# Fitting a helical minibinder to a CheW-like domain

A lone arginine, the only basic residue in the binding site, stands on a helix of this target, a CheW-like domain-containing protein from Myxococcota. The binder is a 63-residue miniprotein with two helices joined by a loop.

Target sequence: MPELRNVIVFAIGAARYAVELRWVREVVTLGFVTAVPTAPPALGGVCNLHGTILPVLDVAALLDLPAGPPARQGDGALVIEADGIICGLRVDQVDHVATLPGLGDGTSGAVVDTAGRPLTLLEPQRLLRRATELVGTAMGPVGA

Starting binder: MSKKEELKKIWKELKEFFKKLKENFKKDSKEEGGDSKESEKVIKNMEENQKKYEKYFKKQLKQ

Predicted starting complex, target first:
Amino acid sequence: MPELRNVIVFAIGAARYAVELRWVREVVTLGFVTAVPTAPPALGGVCNLHGTILPVLDVAALLDLPAGPPARQGDGALVIEADGIICGLRVDQVDHVATLPGLGDGTSGAVVDTAGRPLTLLEPQRLLRRATELVGTAMGPVGA
Amino acid sequence: MSKKEELKKIWKELKEFFKKLKENFKKDSKEEGGDSKESEKVIKNMEENQKKYEKYFKKQLKQ
């Protein structure tokens, strides 16, 4: 039986990515983002979302893609929960929800949507492991 | 909420976030059979970076 997976599709640059909805608590537009000076680029800051304080991770940085501007108010983000961690994933643009048939459990990487367009399916646990590695190996931006 | 109260909550949540990242990383490394040299380096550097974040937030809370 093909396994149907609901995903949220988003863009970083010209490329398309997706995360399964089972990991996504909500899609938001960021309010004020408090920067954490000396943090690595992947930790864009902290935001207050409906009274809850959440770290905001920059997905482009987690994927070693060209850095954009720091996370700021008005940016789109996915609030995810995985491995007991709740955080925001900042992206360039949230596109839509889609259903991807024929994906096995644990599928990640290059897939195609129902229109034959390519996208990259991301697993939040791998993103969080990458965040740990960047915090544990990268020093932060050079002072001024 | 005052700026000091907000900064306290931010630091509290960041500490918890880093704690969970570290715990999950250690757990995953153990289950994968221990890629121990790189894993230990990541944890050590993460702890060093947390000291810098703590110093920053403590300084901001004293202003």

Every structure and every effect on binding described here comes from computational prediction, and none has been measured.

Each variant is built on the running best, initially the starting binder, and its swaps are carried forward only if it takes over that place. Target residues are always labelled as such, and all others belong to the binder.

## Helix 1 and the target's strands

F17, midway along helix 1, rests against target P55, L57 and I85. Would you expect F17→L to help this binder engage the target?

Prediction: No, it should hinder engagement. The variant cannot be placed on the target with confidence. Leucine is still hydrophobic, but is probably too small to span these strand residues as the ring does.

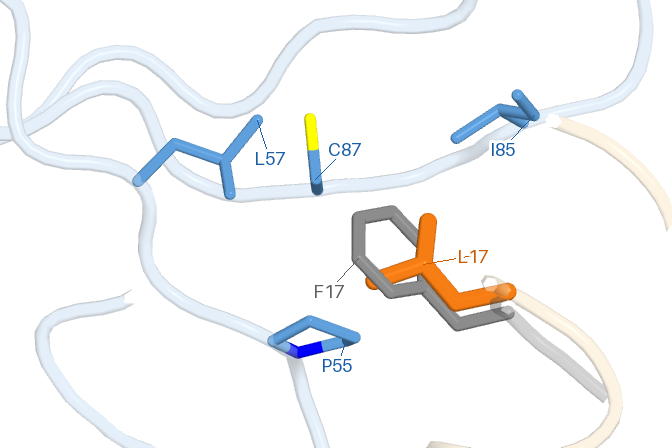
F17→L beside target P55, L57, I85 and C87, with the old side chain gray, the new one orange and target residues blue. Throughout, dashed lines are the polar contacts of just the one model drawn; a bond that most other predictions lack is treated as absent in the text.

S29, late in helix 1, only grazes target R129. What's the likely effect of S29→H?

Prediction: Likely no real change. Histidine finds no lasting partner, which suggests that its extra bulk stays outside the interface.

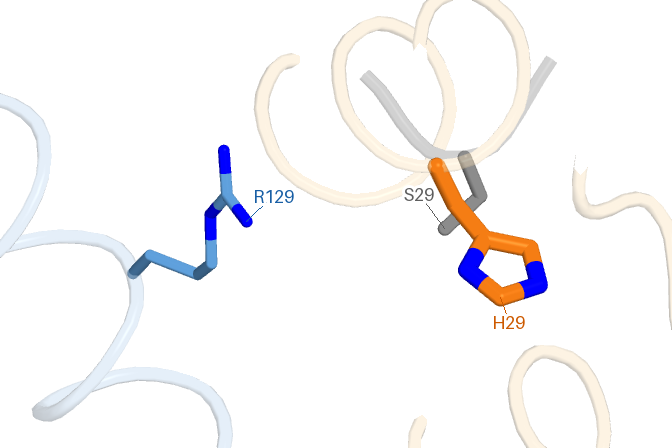
S29→H near target R129.

## The contact faces of both helices

E6 on helix 1 has no stable contact, while N49 on helix 2 hydrogen-bonds to the backbone of target V135. In what direction, if any, would E6→Y/N49→F move binding?

Prediction: Upward, and this variant becomes the running best. Y6 hydrogen-bonds to target T34 and leans on target I53. F49 trades the backbone bond for packing against target T38, A39, P40 and V135, while Y53 loses target A39. Both new rings plausibly bury more surface, though their contributions cannot be separated.

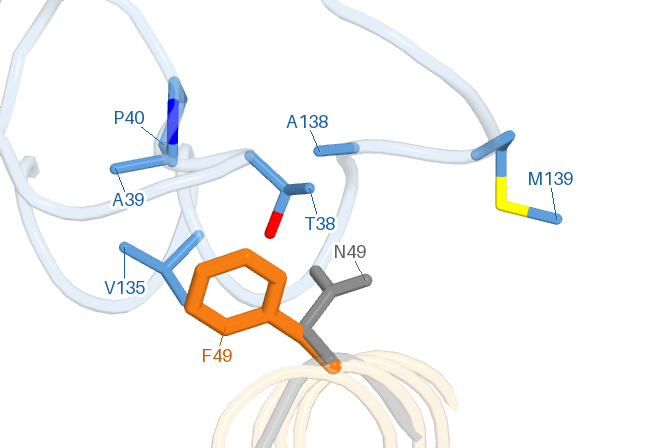
N49→F among target T38, A39, P40 and V135.

On helix 1, E13 lies against target I53, and L21 against target I85 and L128. Relative to the running best, would E13→V/L21→F be expected to raise or lower binding?

Prediction: Lower it sharply, most likely. No reliable bound arrangement emerges. Phenylalanine may crowd the space that leucine fills, and valine is a poor helix former, so either could be responsible.

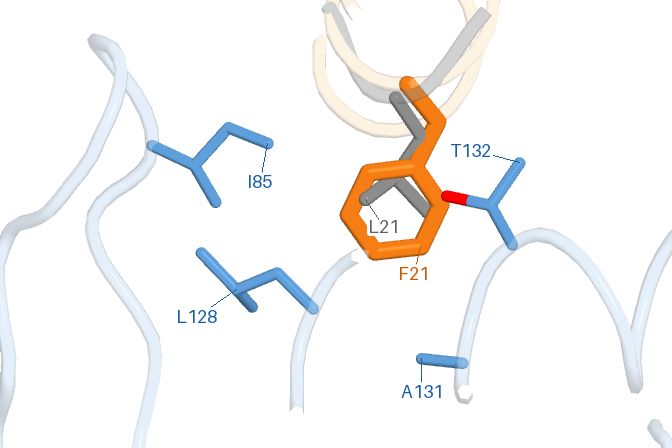
L21→F beside target I85, L128, A131 and T132.

F18 on helix 1 contacts target L43 and V135, a turn away from where L21 meets target I85 and L128. Would you expect F18→I/L21→M to help engagement?

Prediction: No, engagement seems unaffected. I18 keeps no steady contact, and M21 shifts to target A131 and T132. K9, I10 and F25 also lose their respective contacts with target G51, I53 and R129. The contacts do not explain why these losses cost so little.

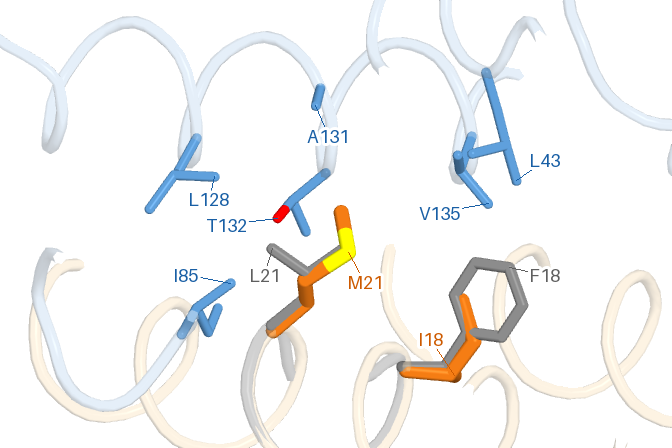
F18→I/L21→M with target L43, I85, L128, A131, T132 and V135.

On helix 2, N45 touches target G136 and hydrogen-bonds to its backbone, while M46 sits on target T132 and V135. What's the likely effect of N45→T/M46→I?

Prediction: Likely a large loss in binding, with no dependable placement on the target. Both new side chains branch next to the backbone, which may strain the helix or obstruct its close approach to the target.

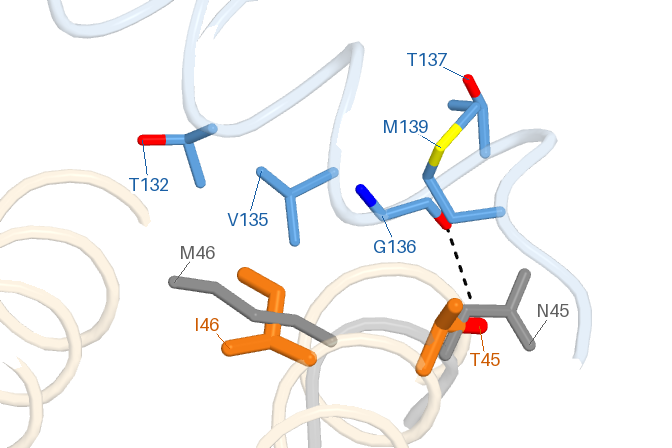
N45→T/M46→I facing target T132, V135 and G136.

## Beside the target's acidic residues

N24 on helix 1 hydrogen-bonds to the backbone of target D83, a loop residue. In what direction, if any, would N24→D move binding?

Prediction: Downward. D24 still touches target D83, but the hydrogen bond gives way to neighboring negative charges, and their repulsion is the probable cause. Elsewhere, F17 gains target C87 and L21 loses target I85.

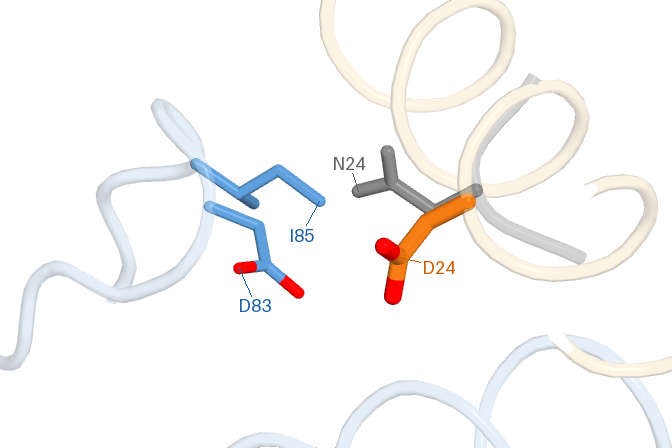
N24→D next to target D83 and I85.

V42 on helix 2 lightly brushes target T132, E133, G136 and T137. Would V42→Y be expected to raise or lower binding?

Prediction: Neither; it would likely leave binding unchanged. Tyrosine settles against target E133, a charged neighbor that presumably offers the ring little hydrophobic surface.

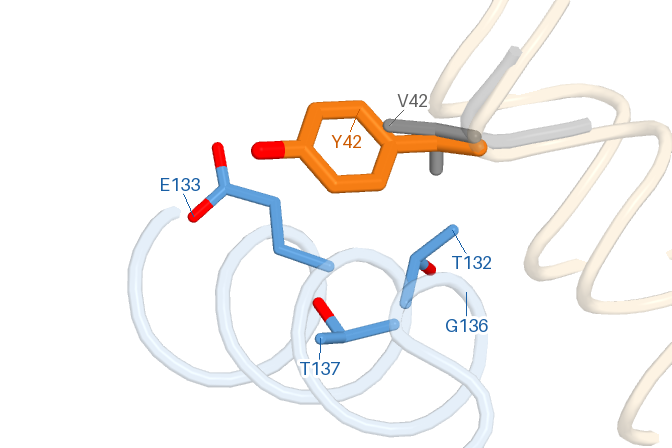
V42→Y near target T132, E133, G136 and T137.

## Across the nonpolar surface

F17 still lies on target P55, L57 and I85. Would you expect F17→Y to help the binder engage?

Prediction: No, it should hinder engagement severely, and the model finds no convincing complex. Tyrosine adds only a hydroxyl, but burying that polar group among nonpolar side chains is probably costly, and there may be no room for it.

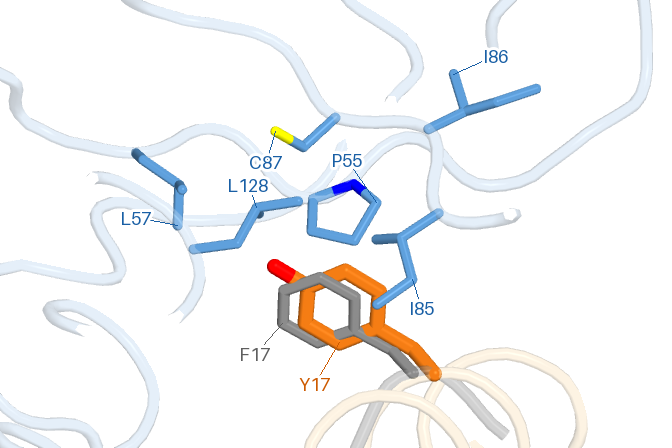
F17→Y among target P55, L57, I85, C87 and L128.

L14 on helix 1 nestles against target V36 and V46, while K41 on helix 2 just reaches target G136. What's the likely effect of L14→D/K41→N?

Prediction: Likely a steep loss in binding, leaving the binder's position uncertain. A charge facing two valines is the stronger suspect, although neither swap is tried alone.

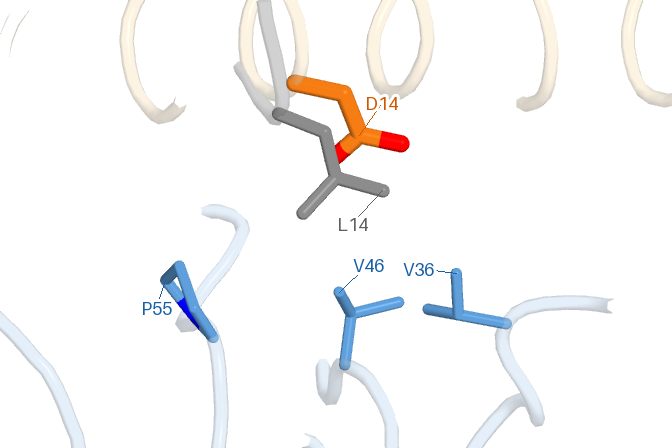
L14→D laid onto the earlier design's pose, beside target V36, V46 and P55.

Y53 on helix 2 makes only glancing contact with target V36 and P37. In what direction, if any, would Y53→V move binding?

Prediction: Upward, so V53 joins the running best. Valine fits against target V36, while F49 gains target L43 and K52 gains target M139. The smaller side chain may let this stretch of helix sit closer.

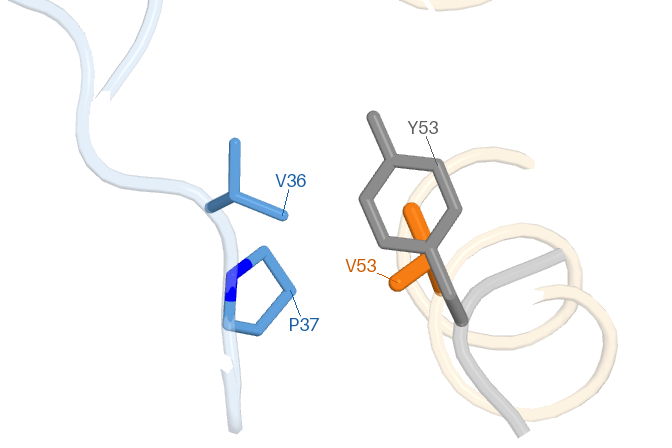
Y53→V beside target V36 and P37.

F18 now rests on target L43, and L21 on target I85 and L128. Relative to the running best, would F18→M/L21→K be expected to raise or lower binding?

Prediction: Lower it greatly, most likely, with no trustworthy pose to inspect. Since F18→I/L21→M is tolerated, burial of lysine's charge seems a likelier cause than loss of the ring.

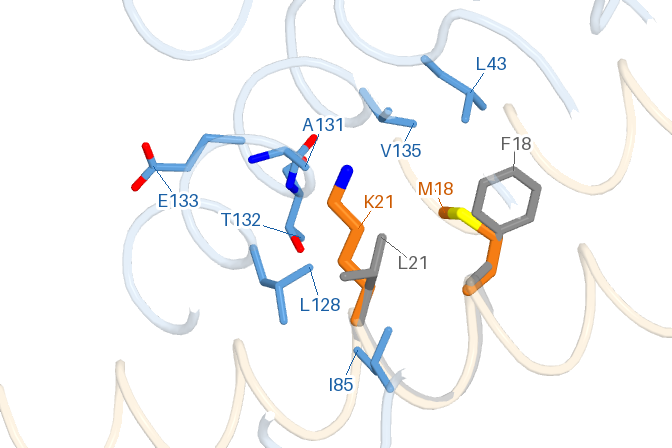
F18→M/L21→K laid onto the earlier design's pose, with target L43, I85, L128 and V135.

K9 on helix 1 leans on target I53, and F17 covers target P55, L57 and I85. Would you expect K9→P/F17→Y to help engagement?

Prediction: No, it should hinder it badly, and the bound arrangement is unresolved. F17→Y alone is enough for a large predicted loss. Proline within a helix may add damage, but its share is unknown.

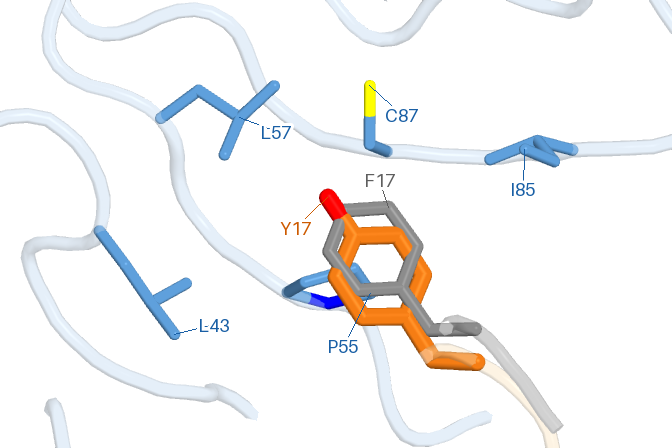
F17→Y with target L43, P55, L57, I85 and C87.

## Around the rim of the site

On helix 1, E13 touches target I53, while K27 has no regular partner on the target. What's the likely effect of E13→A/K27→R?

Prediction: Likely a gain in binding, and both swaps are kept. A13 still touches target I53, and R27 forms a salt bridge with target D83. N24 now also packs against that aspartate, though K20 loses its backbone hydrogen bond to target G84. The charge pair and alanine's preference for helices could each contribute.

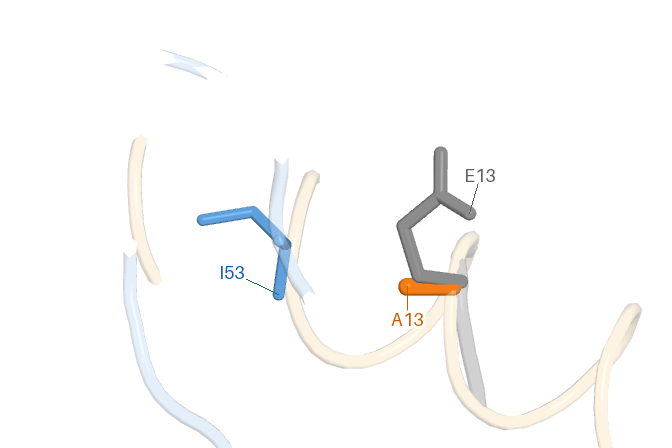
E13→A against target I53.

Y6, near the start of helix 1, now lies across target N48 and I53. In what direction, if any, would Y6→M move binding?

Prediction: No direction; it should stay put. Methionine only skims the same residues, suggesting that close packing here matters little. The running best keeps Y6.

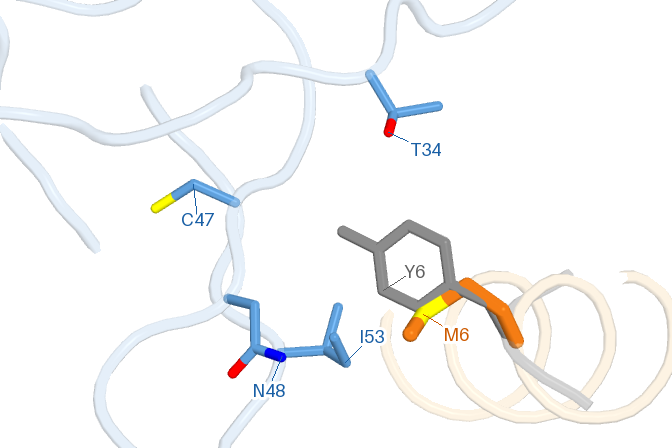
Y6→M near target T34, C47, N48 and I53.

D28 on helix 1 sits near the like charge of target D83, and K52 on helix 2 contacts target M139. Would D28→G/K52→F be expected to raise or lower binding?

Prediction: Lower it, most likely. G28 grazes target R129, F52 moves to target P37 and T38, and Y6 regains its hydrogen bond to target T34. However, L21 loses target I85, and N24 loses both its bond and its packing with target D83. Glycine may loosen this part of helix 1, though F52 could share the blame.

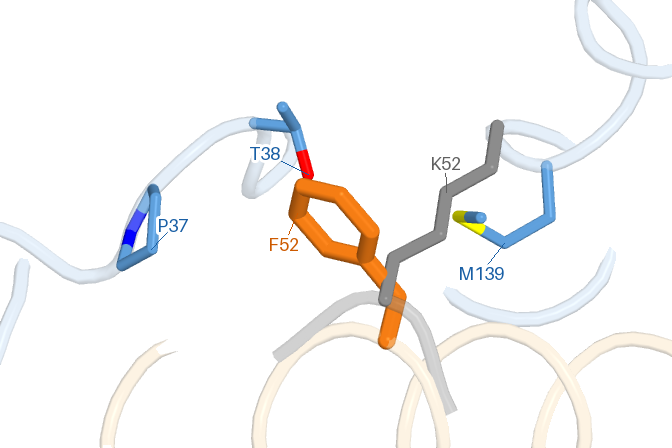
K52→F beside target P37, T38 and M139.

## Facing the target's helix

N45 still touches target G136 and hydrogen-bonds to its backbone. Would you expect N45→G to help this binder engage the target?

Prediction: Yes, it should help, and G45 is carried forward. Glycine makes only faint contact with target V135 and G136, but neighboring M46 gains packing against target T132 and G136. Removing the side chain probably lets the helices draw together, outweighing the lost bond.

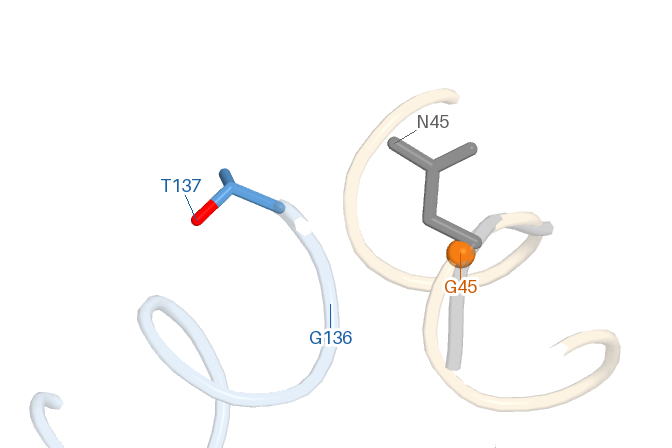
N45→G opposite target G136 and T137.

G34, in the binder's loop, has no consistent contact, while M46 meets target T132, V135 and G136. What's the likely effect of G34→F/M46→F?

Prediction: Likely a gain in binding, making this the running best. F34 lies against target R129, and D28 gains packing and a salt bridge with the same arginine. F46 retains target T132 and V135. The benefit may come from enclosing the arginine, from a firmer fit at position 46, or from both.

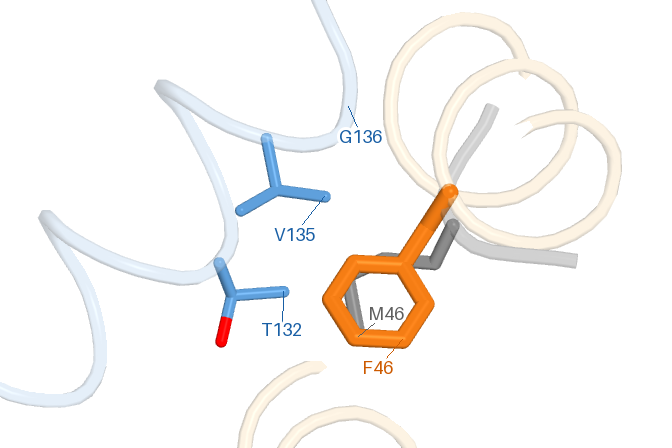
M46→F against target T132, V135 and G136.

## The binder's amino terminus

K3, in the first turn of helix 1, makes no sustained contact with the target. In what direction, if any, would K3→P move binding?

Prediction: No direction; binding is expected to hold level, and the swap is not kept. P3 also stays clear of the target, and is probably tolerated because a helix's first turn does not need the backbone hydrogen that proline lacks.

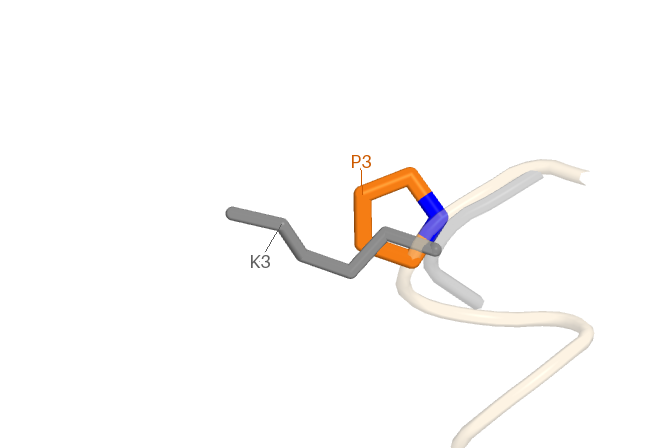
K3→P, with no target residue close enough to be drawn.

## The whole interface

The best design overall carries E6→Y/E13→A/K27→R/G34→F/N45→G/M46→F/N49→F/Y53→V. It is predicted to bind far better than the starting binder, and its interface is modelled with confidence.

Final binder: MSKKEYLKKIWKALKEFFKKLKENFKRDSKEEGFDSKESEKVIKGFEEFQKKVEKYFKKQLKQ

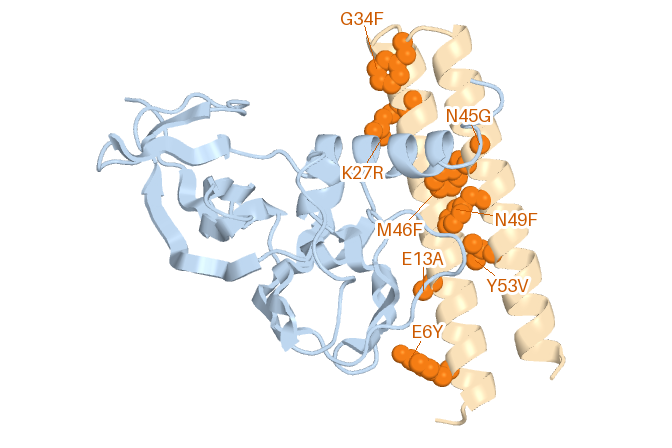
The final complex, with the target pale blue, the binder pale orange and side chains that differ from the start as orange spheres.

On helix 1, the predictions favor a hydrophobic stripe of I10, L14, F17 and L21. Position 17 prefers phenylalanine over both leucine and tyrosine against target P55, L57 and I85. Position 21 suits leucine and appears to accept methionine. Positions 3, 6, 29 and, on helix 2, 42 are more forgiving.

On helix 2, they favor glycine at 45, opposite target G136, and a compact valine at 53, against target V36. Phenylalanines at 46 and 49 cover the surface around target V135, although each arrives with a second swap.

At the rim, they favor complementary partners: N24 and R27 for target D83, and D28, E32 and the rings of F25 and F34 for target R129, the lone arginine.

The clearest things to avoid are a hydroxyl on the ring at 17 and a negative charge at 24. With less certainty, paired swaps also argue against charges at 14 or 21, an aromatic ring at 21, glycine at 28, and side chains that branch next to the backbone at 45 and 46.